Tuning a minibinder against a barley GRF-type domain-containing protein

The site on this GRF-type domain-containing protein from barley (Hordeum vulgare subsp. vulgare) mixes aromatic and aliphatic side chains with charged ones, spread over helices, strands and loops. A binder has to cover the greasy parts without stranding a charge away from water or a partner.

Target sequence: MVSWSEGSISSWDDESVTSQLSRTIPCYEWSGIGHELSSCCLHVEPCVRQVAFQSTDTGRRFLACAKEKAEEKCGYLEWIDPEWSVAMQFCIGQLWSMHDKENEDRIRENLKFGEEIFKVIGEKRKMEEELRFFRLDFAKMVDEKEEAINQLRSARLAISDLKEEVEKKKLADHGCTNLH

Starting binder, 67 residues: MSNFFTDEEEKKLHEKVIRYVDSDDDDDDGDDDLEEIIEYLEEMKEKSKDDPAARVLFIKLLALLKA

In silico complex, binder last:
Amino acid sequence: MVSWSEGSISSWDDESVTSQLSRTIPCYEWSGIGHELSSCCLHVEPCVRQVAFQSTDTGRRFLACAKEKAEEKCGYLEWIDPEWSVAMQFCIGQLWSMHDKENEDRIRENLKFGEEIFKVIGEKRKMEEELRFFRLDFAKMVDEKEEAINQLRSARLAISDLKEEVEKKKLADHGCTNLH
Amino acid sequence: MSNFFTDEEEKKLHEKVIRYVDSDDDDDDGDDDLEEIIEYLEEMKEKSKDDPAARVLFIKLLALLKA
Repeated sequence: MVSWSEGSISSWDDESVTSQLSRTIPCYEWSGIGHELSSCCLHVEPCVRQVAFQSTDTGRRFLACAKEKAEEKCGYLEWIDPEWSVAMQFCIGQLWSMHDKENEDRIRENLKFGEEIFKVIGEKRKMEEELRFFRLDFAKMVDEKEEAINQLRSARLAISDLKEEVEKKKLADHGCTNLH
Repeated sequence: MSNFFTDEEEKKLHEKVIRYVDSDDDDDDGDDDLEEIIEYLEEMKEKSKDDPAARVLFIKLLALLKA
């Protein structure tokens, strides 16, 4: 099974463990372990700086448990940025709708490409089979031509032999008159 | 927390998004409206280059629109 997600989604295996933001986006300006920050997760360890990339929280900076494995993460989450205004949440929602629509169109296009690729592969296999049969027929025709050429050679030799036999009889008839 | 949008800037974005949402699918205006939203977000990103928090917001909003 091939996953198309590139690092923006951890894994579907992880969904049963947390009710937290599952999507974040890399941001150089707000990243890495916040050693200089006093905030700690429930493990009493420094938090990681992350930026939300989910729903109307998109763009909000937060601090979260720095554990790499989802099953080890506590549920600590501390927002740095407040909730966006209602008007901004509407805009972000519409931007997500635009993104989802484009993604749906891309998925639909990929499915069409997949269908076309499958069709082309089938046609290629059919052509390869036809070519294989044609190659066999061609080889048979080459053999038949060679046999016909050999038969012509044999006939020419037989004609040549008969001509020699006729000439020998002509000479023998004259020689019979000479014998001796 | 710093102000990422003035009320005017928020209103402008909201108006552009509404225009895109209200656009007729039969017209080519939808592509132009989307480009206008992108251009506005890029403008806002440039205006916020001295405010890292604002830059984060606009960079991520542009990421939504640029697959």

All structures and binding outcomes here came from a structure prediction model, not from experiment. Each trial altered the best binder so far, called the parent sequence. The model could not confidently place the starting binder on the target.

Trial 1. L13Y, in the binder's first helix, ranked worse than the parent sequence. Neither leucine nor the larger, more polar tyrosine gave a reliable pose, so contacts could not explain the drop.

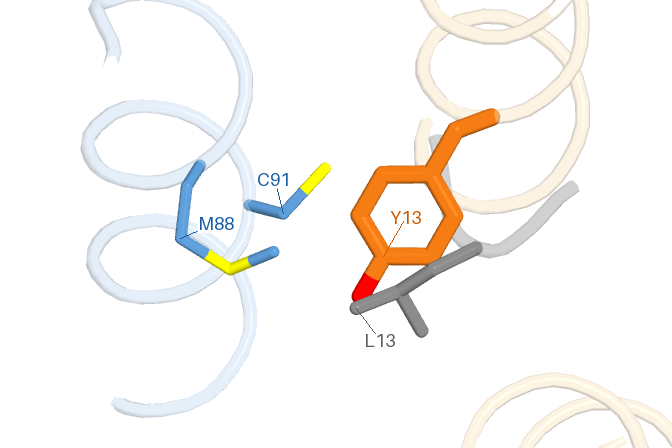
L13Y near target M88 and C91, with the old side chain gray, the new one orange and target residues blue. Dashes in these pictures mark polar contacts in a single prediction; the text goes by what most predictions agree on, which may be fewer bonds.

Trial 2. A67S, at the binder's C-terminus, made no appreciable difference to the prediction. The added hydroxyl left the placement uncertain, and the change was not kept.

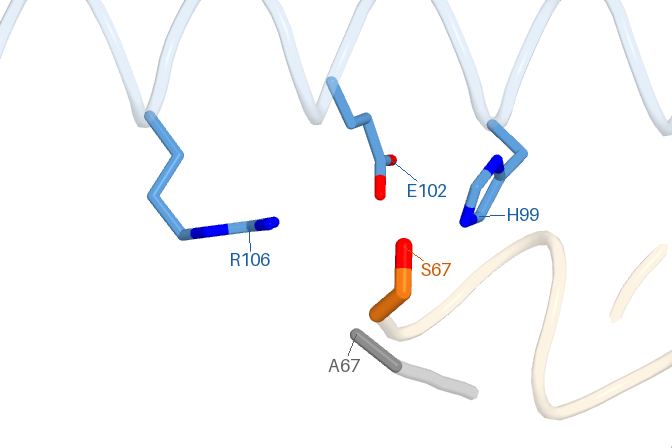
A67S near target H99, E102 and R106.

Trial 3. H14W, in the first helix, made binding less likely, by the model. Tryptophan offers more nonpolar surface but needs more room; without a dependable pose, the cause stayed unknown.

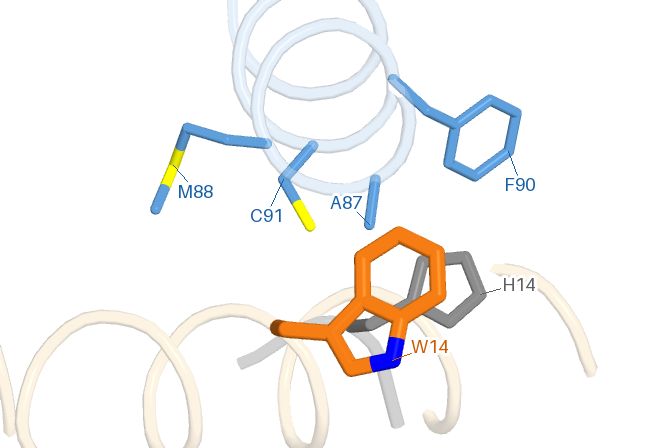
H14W near target A87, M88, F90 and C91.

Trial 4. The predicted effect of E10P/L61F/L64F/A67L was negative. Proline may have disturbed the first helix, while the other changes added bulk in and after the third. The binder still had no settled position, and no single change could be blamed.

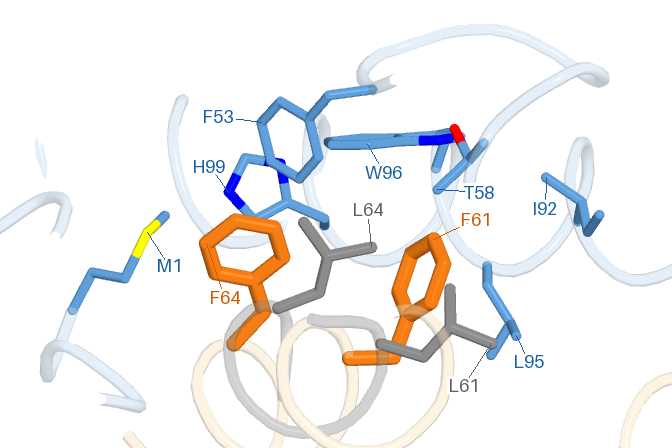
L64F and L61F near target F53, T58, I92, L95, W96 and H99, with the old binder laid onto the new pose.

Trial 5. L13V ranked worse, again with no trustworthy contacts to interpret. Both a smaller and a larger side chain had now fared less well than leucine here.

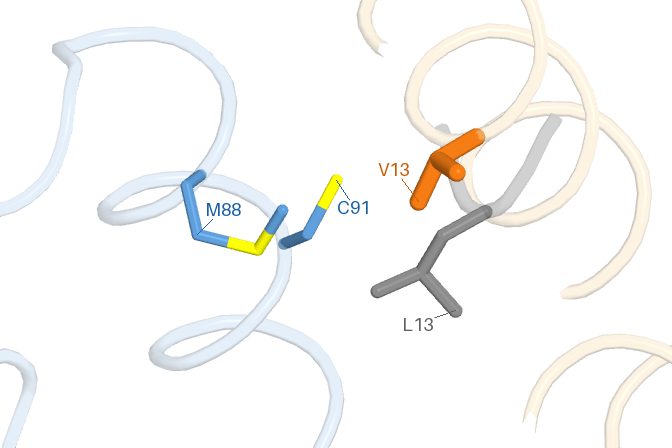
L13V near target M88 and C91.

Trial 6. K60Q, in the third helix, was predicted to stabilize the complex and became the parent sequence. A confident pose appeared, with glutamine resting against target V51 and G59. A neutral side chain plausibly suited this uncharged patch better than lysine, whose charge is costly to bury.

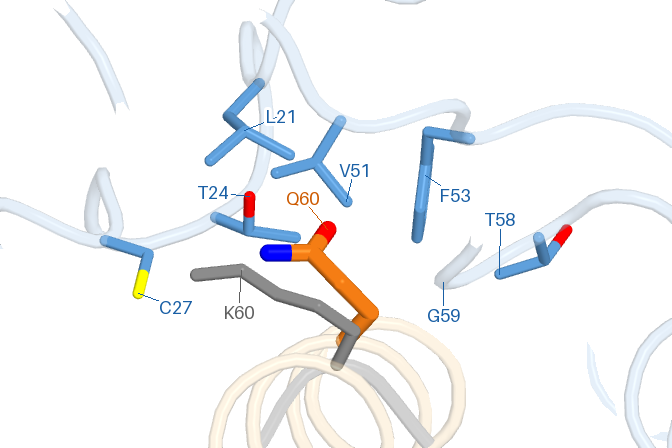
K60Q near target C27, V51, F53, T58 and G59.

Trial 7. With E10R, in the first helix, the design was expected to be a weaker binder. Glutamate had hydrogen-bonded to target S85 and lain against A87 and M88; with arginine, the pose became uncertain. Arginine cannot accept a hydrogen bond as a carboxylate does, which may explain the loss.

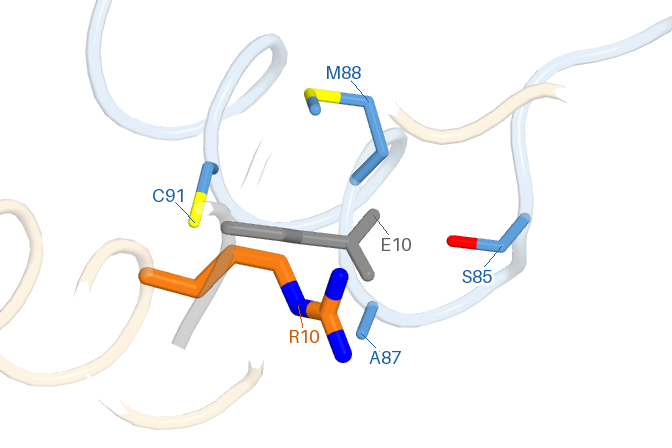
E10R near target S85, A87, M88 and C91.

Trial 8. L65E, late in the third helix, ranked about level with the parent sequence and was not kept. Leucine had touched target L95 and M98, whereas glutamate retained only L95 and sat near the like-charged target E102. The pose shifted: binder V56 lost target C27 and R61, but binder F5 and P52 reached target W84 and R61, respectively. Such gains may have offset the losses.

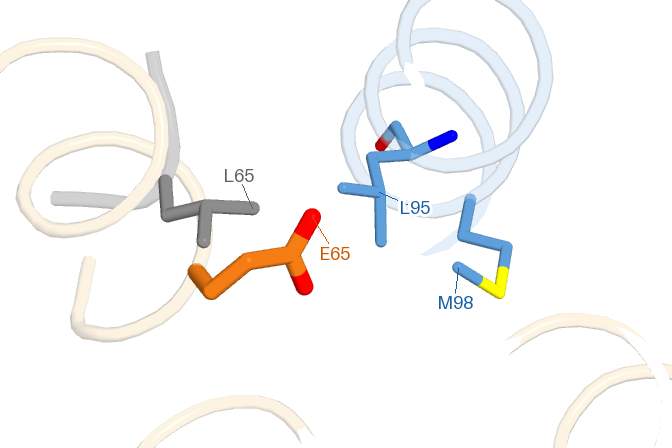
L65E near target L95 and M98.

Trial 9. N3T/F5Y/E10L/L64F ranked far worse, and the model could no longer place the binder. In the opening loop, N3 had grazed target P82 and F5 had met target M88. Binder E10 had supplied the hydrogen bond to target S85, while binder L64 had nestled among target F53, L95, W96 and H99. Losing that bond or crowding that cluster could have mattered, but the changes were not separated.

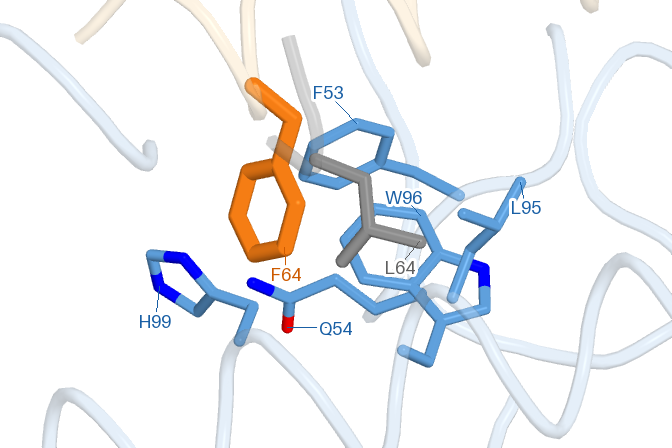
L64F near target F53, Q54, L95, W96 and H99.

Trial 10. F4W/E10L/V56D/L65E had a strongly negative predicted effect, leaving no reliable pose. Binder F4 had leaned on target W84, and binder V56 on target C27, V51 and R61. Aspartate put a charge in place of that nonpolar contact, and E10L again removed the hydrogen-bonding group. L65E had been tolerated alone, so suspicion fell on the others or on the combination.

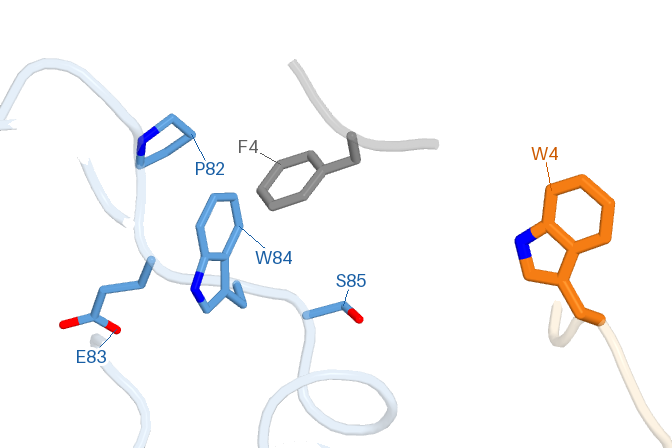
F4W near target P82, E83, W84 and S85, with the variant laid onto the earlier design's pose.

Trial 11. L61K, in the third helix, was predicted to destabilize the complex. Leucine had contacted target L95, but lysine found no lasting partner. Binder Q60 also lost target V51 and G59, and binder L64 lost target F53, suggesting that a charge here loosened the neighboring stretch of helix.

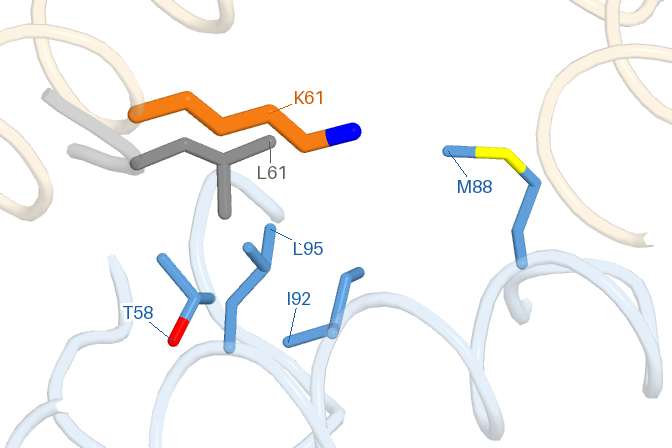
L61K near target T58, M88, I92 and L95.

Trial 12. L34K, in the second helix, made binding more likely, by the model, and was carried forward. Leucine had touched only target M98. Lysine kept that contact and added a salt bridge to target E102, while binder H14 gained target A87. Lysine probably suited this boundary because its hydrocarbon stem could lie against methionine while its charged tip reached glutamate.

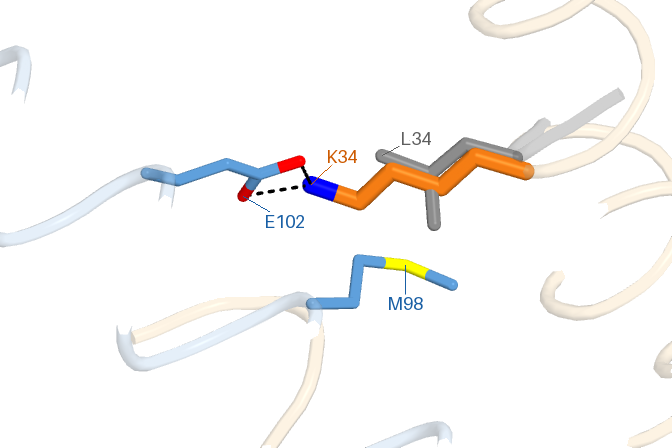
L34K near target M98 and E102.

Trial 13. L13I/L57F/Q60S/L62I ranked better and became the parent sequence. In the third helix, L57 had touched only target W84, whereas phenylalanine also reached M88 and I92. Isoleucine at binder position 13 kept target M88 but lost C91. Serine only brushed the target patch around I25, V51 and G59 where glutamine had packed, and position 62 made no steady contact before or after. Elsewhere, binder Y20 gained target L95 and a hydrogen bond to E102, while binder K34 lost target M98. The ring's wider nonpolar coverage was an attractive explanation, but no variant isolated it.

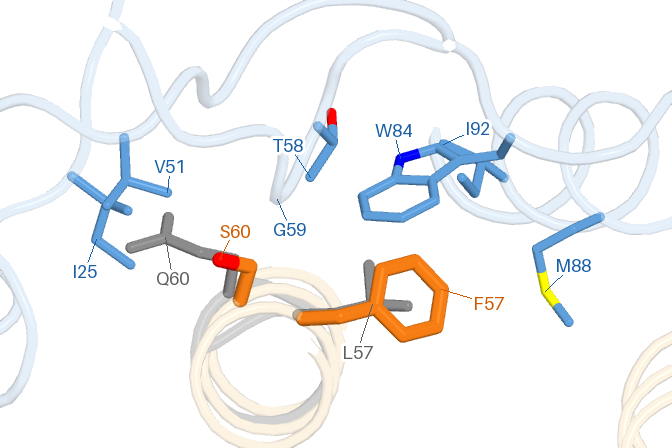
Q60S and L57F near target I25, V51, T58, G59, W84, M88 and I92.

Trial 14. K34R left the predicted binding essentially unchanged and was not adopted. Both residues formed the salt bridge with target E102, suggesting that positive charge mattered more than its shape. New contacts elsewhere, including a salt bridge from binder D25 to target K101, brought no clear benefit.

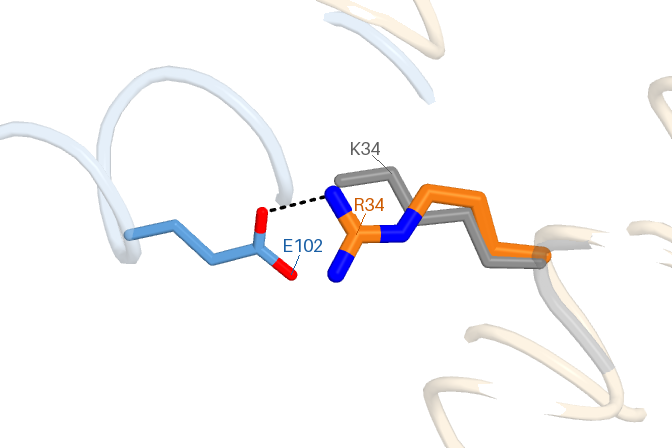
K34R near target E102.

Trial 15. The predicted effect of F4L, in the opening loop, was neutral, so the parent sequence stood. Leucine gave up target P82 but kept W84, and the bridge from binder D25 to target K101 appeared again. An aromatic ring seemed dispensable here.

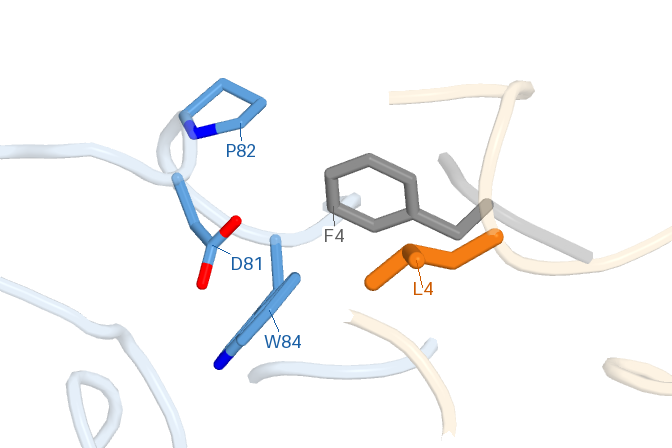
F4L near target D81, P82 and W84.

Trial 16. Y20G/I59Q/L61I/L64F was expected to be a much weaker binder. Glycine, a poor helix former, removed the first-helix tyrosine's packing against target L95 and M98 and its hydrogen bond to E102. Glutamine lost the hold that binder I59 had on target C27 and E29. Position 61 remained in light contact, and phenylalanine at 64 kept target F53, W96 and H99 but lost L95. The vanished contacts at 20 and 59 were plausible causes, though neither was tested alone.

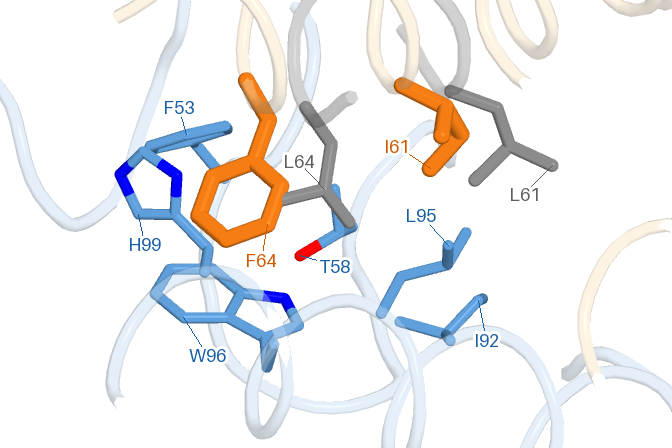
L64F and L61I near target F53, T58, I92, L95, W96 and H99.

The best design came from trial 13 and carried L13I/L34K/L57F/K60S/L62I relative to the start. It ranked far better than the starting binder and had a confidently predicted interface.

Final binder: MSNFFTDEEEKKIHEKVIRYVDSDDDDDDGDDDKEEIIEYLEEMKEKSKDDPAARVFFISLIALLKA

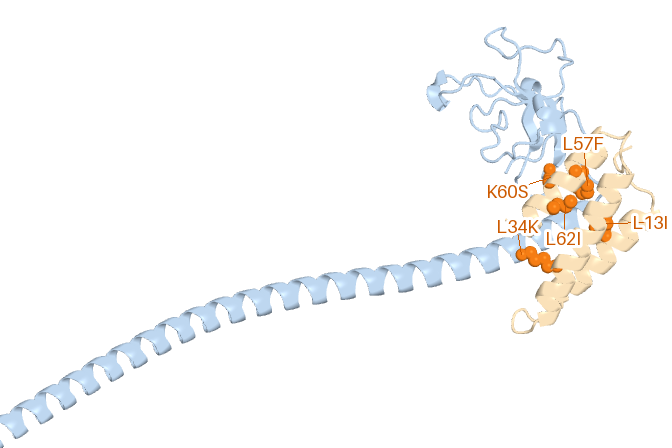
The whole final complex, with the target pale blue, the binder pale orange and side chains that differ from the start shown as orange spheres.

The predictions favored a nonpolar face along the target helix running from A87 to E102. The binder's first helix supplied I13, H14, V17, I18, Y20 and V21 to it. From the third helix, binder F57 covered target W84, M88 and I92, and binder L64 sat among target F53, L95, W96 and H99. Binder V56 and I59 extended the packing to target C27, and position 4 accepted either phenylalanine or leucine against target W84.

Around that face, the model favored matched polar groups: glutamate at binder position 10 for target S85, lysine or arginine at 34 for target E102, and a neutral side chain at 60. The final pose also paired binder R55 with target E29. The predictions argued against lysine at 60 or 61, arginine at 10, tyrosine or valine at 13, and tryptophan at 14, although the last two positions were tried singly only before a confident pose existed. Phenylalanine at 64, aspartate at 56, glutamine at 59 and glycine at 20 appeared only in combinations that ranked worse, so they remained suspects rather than established liabilities.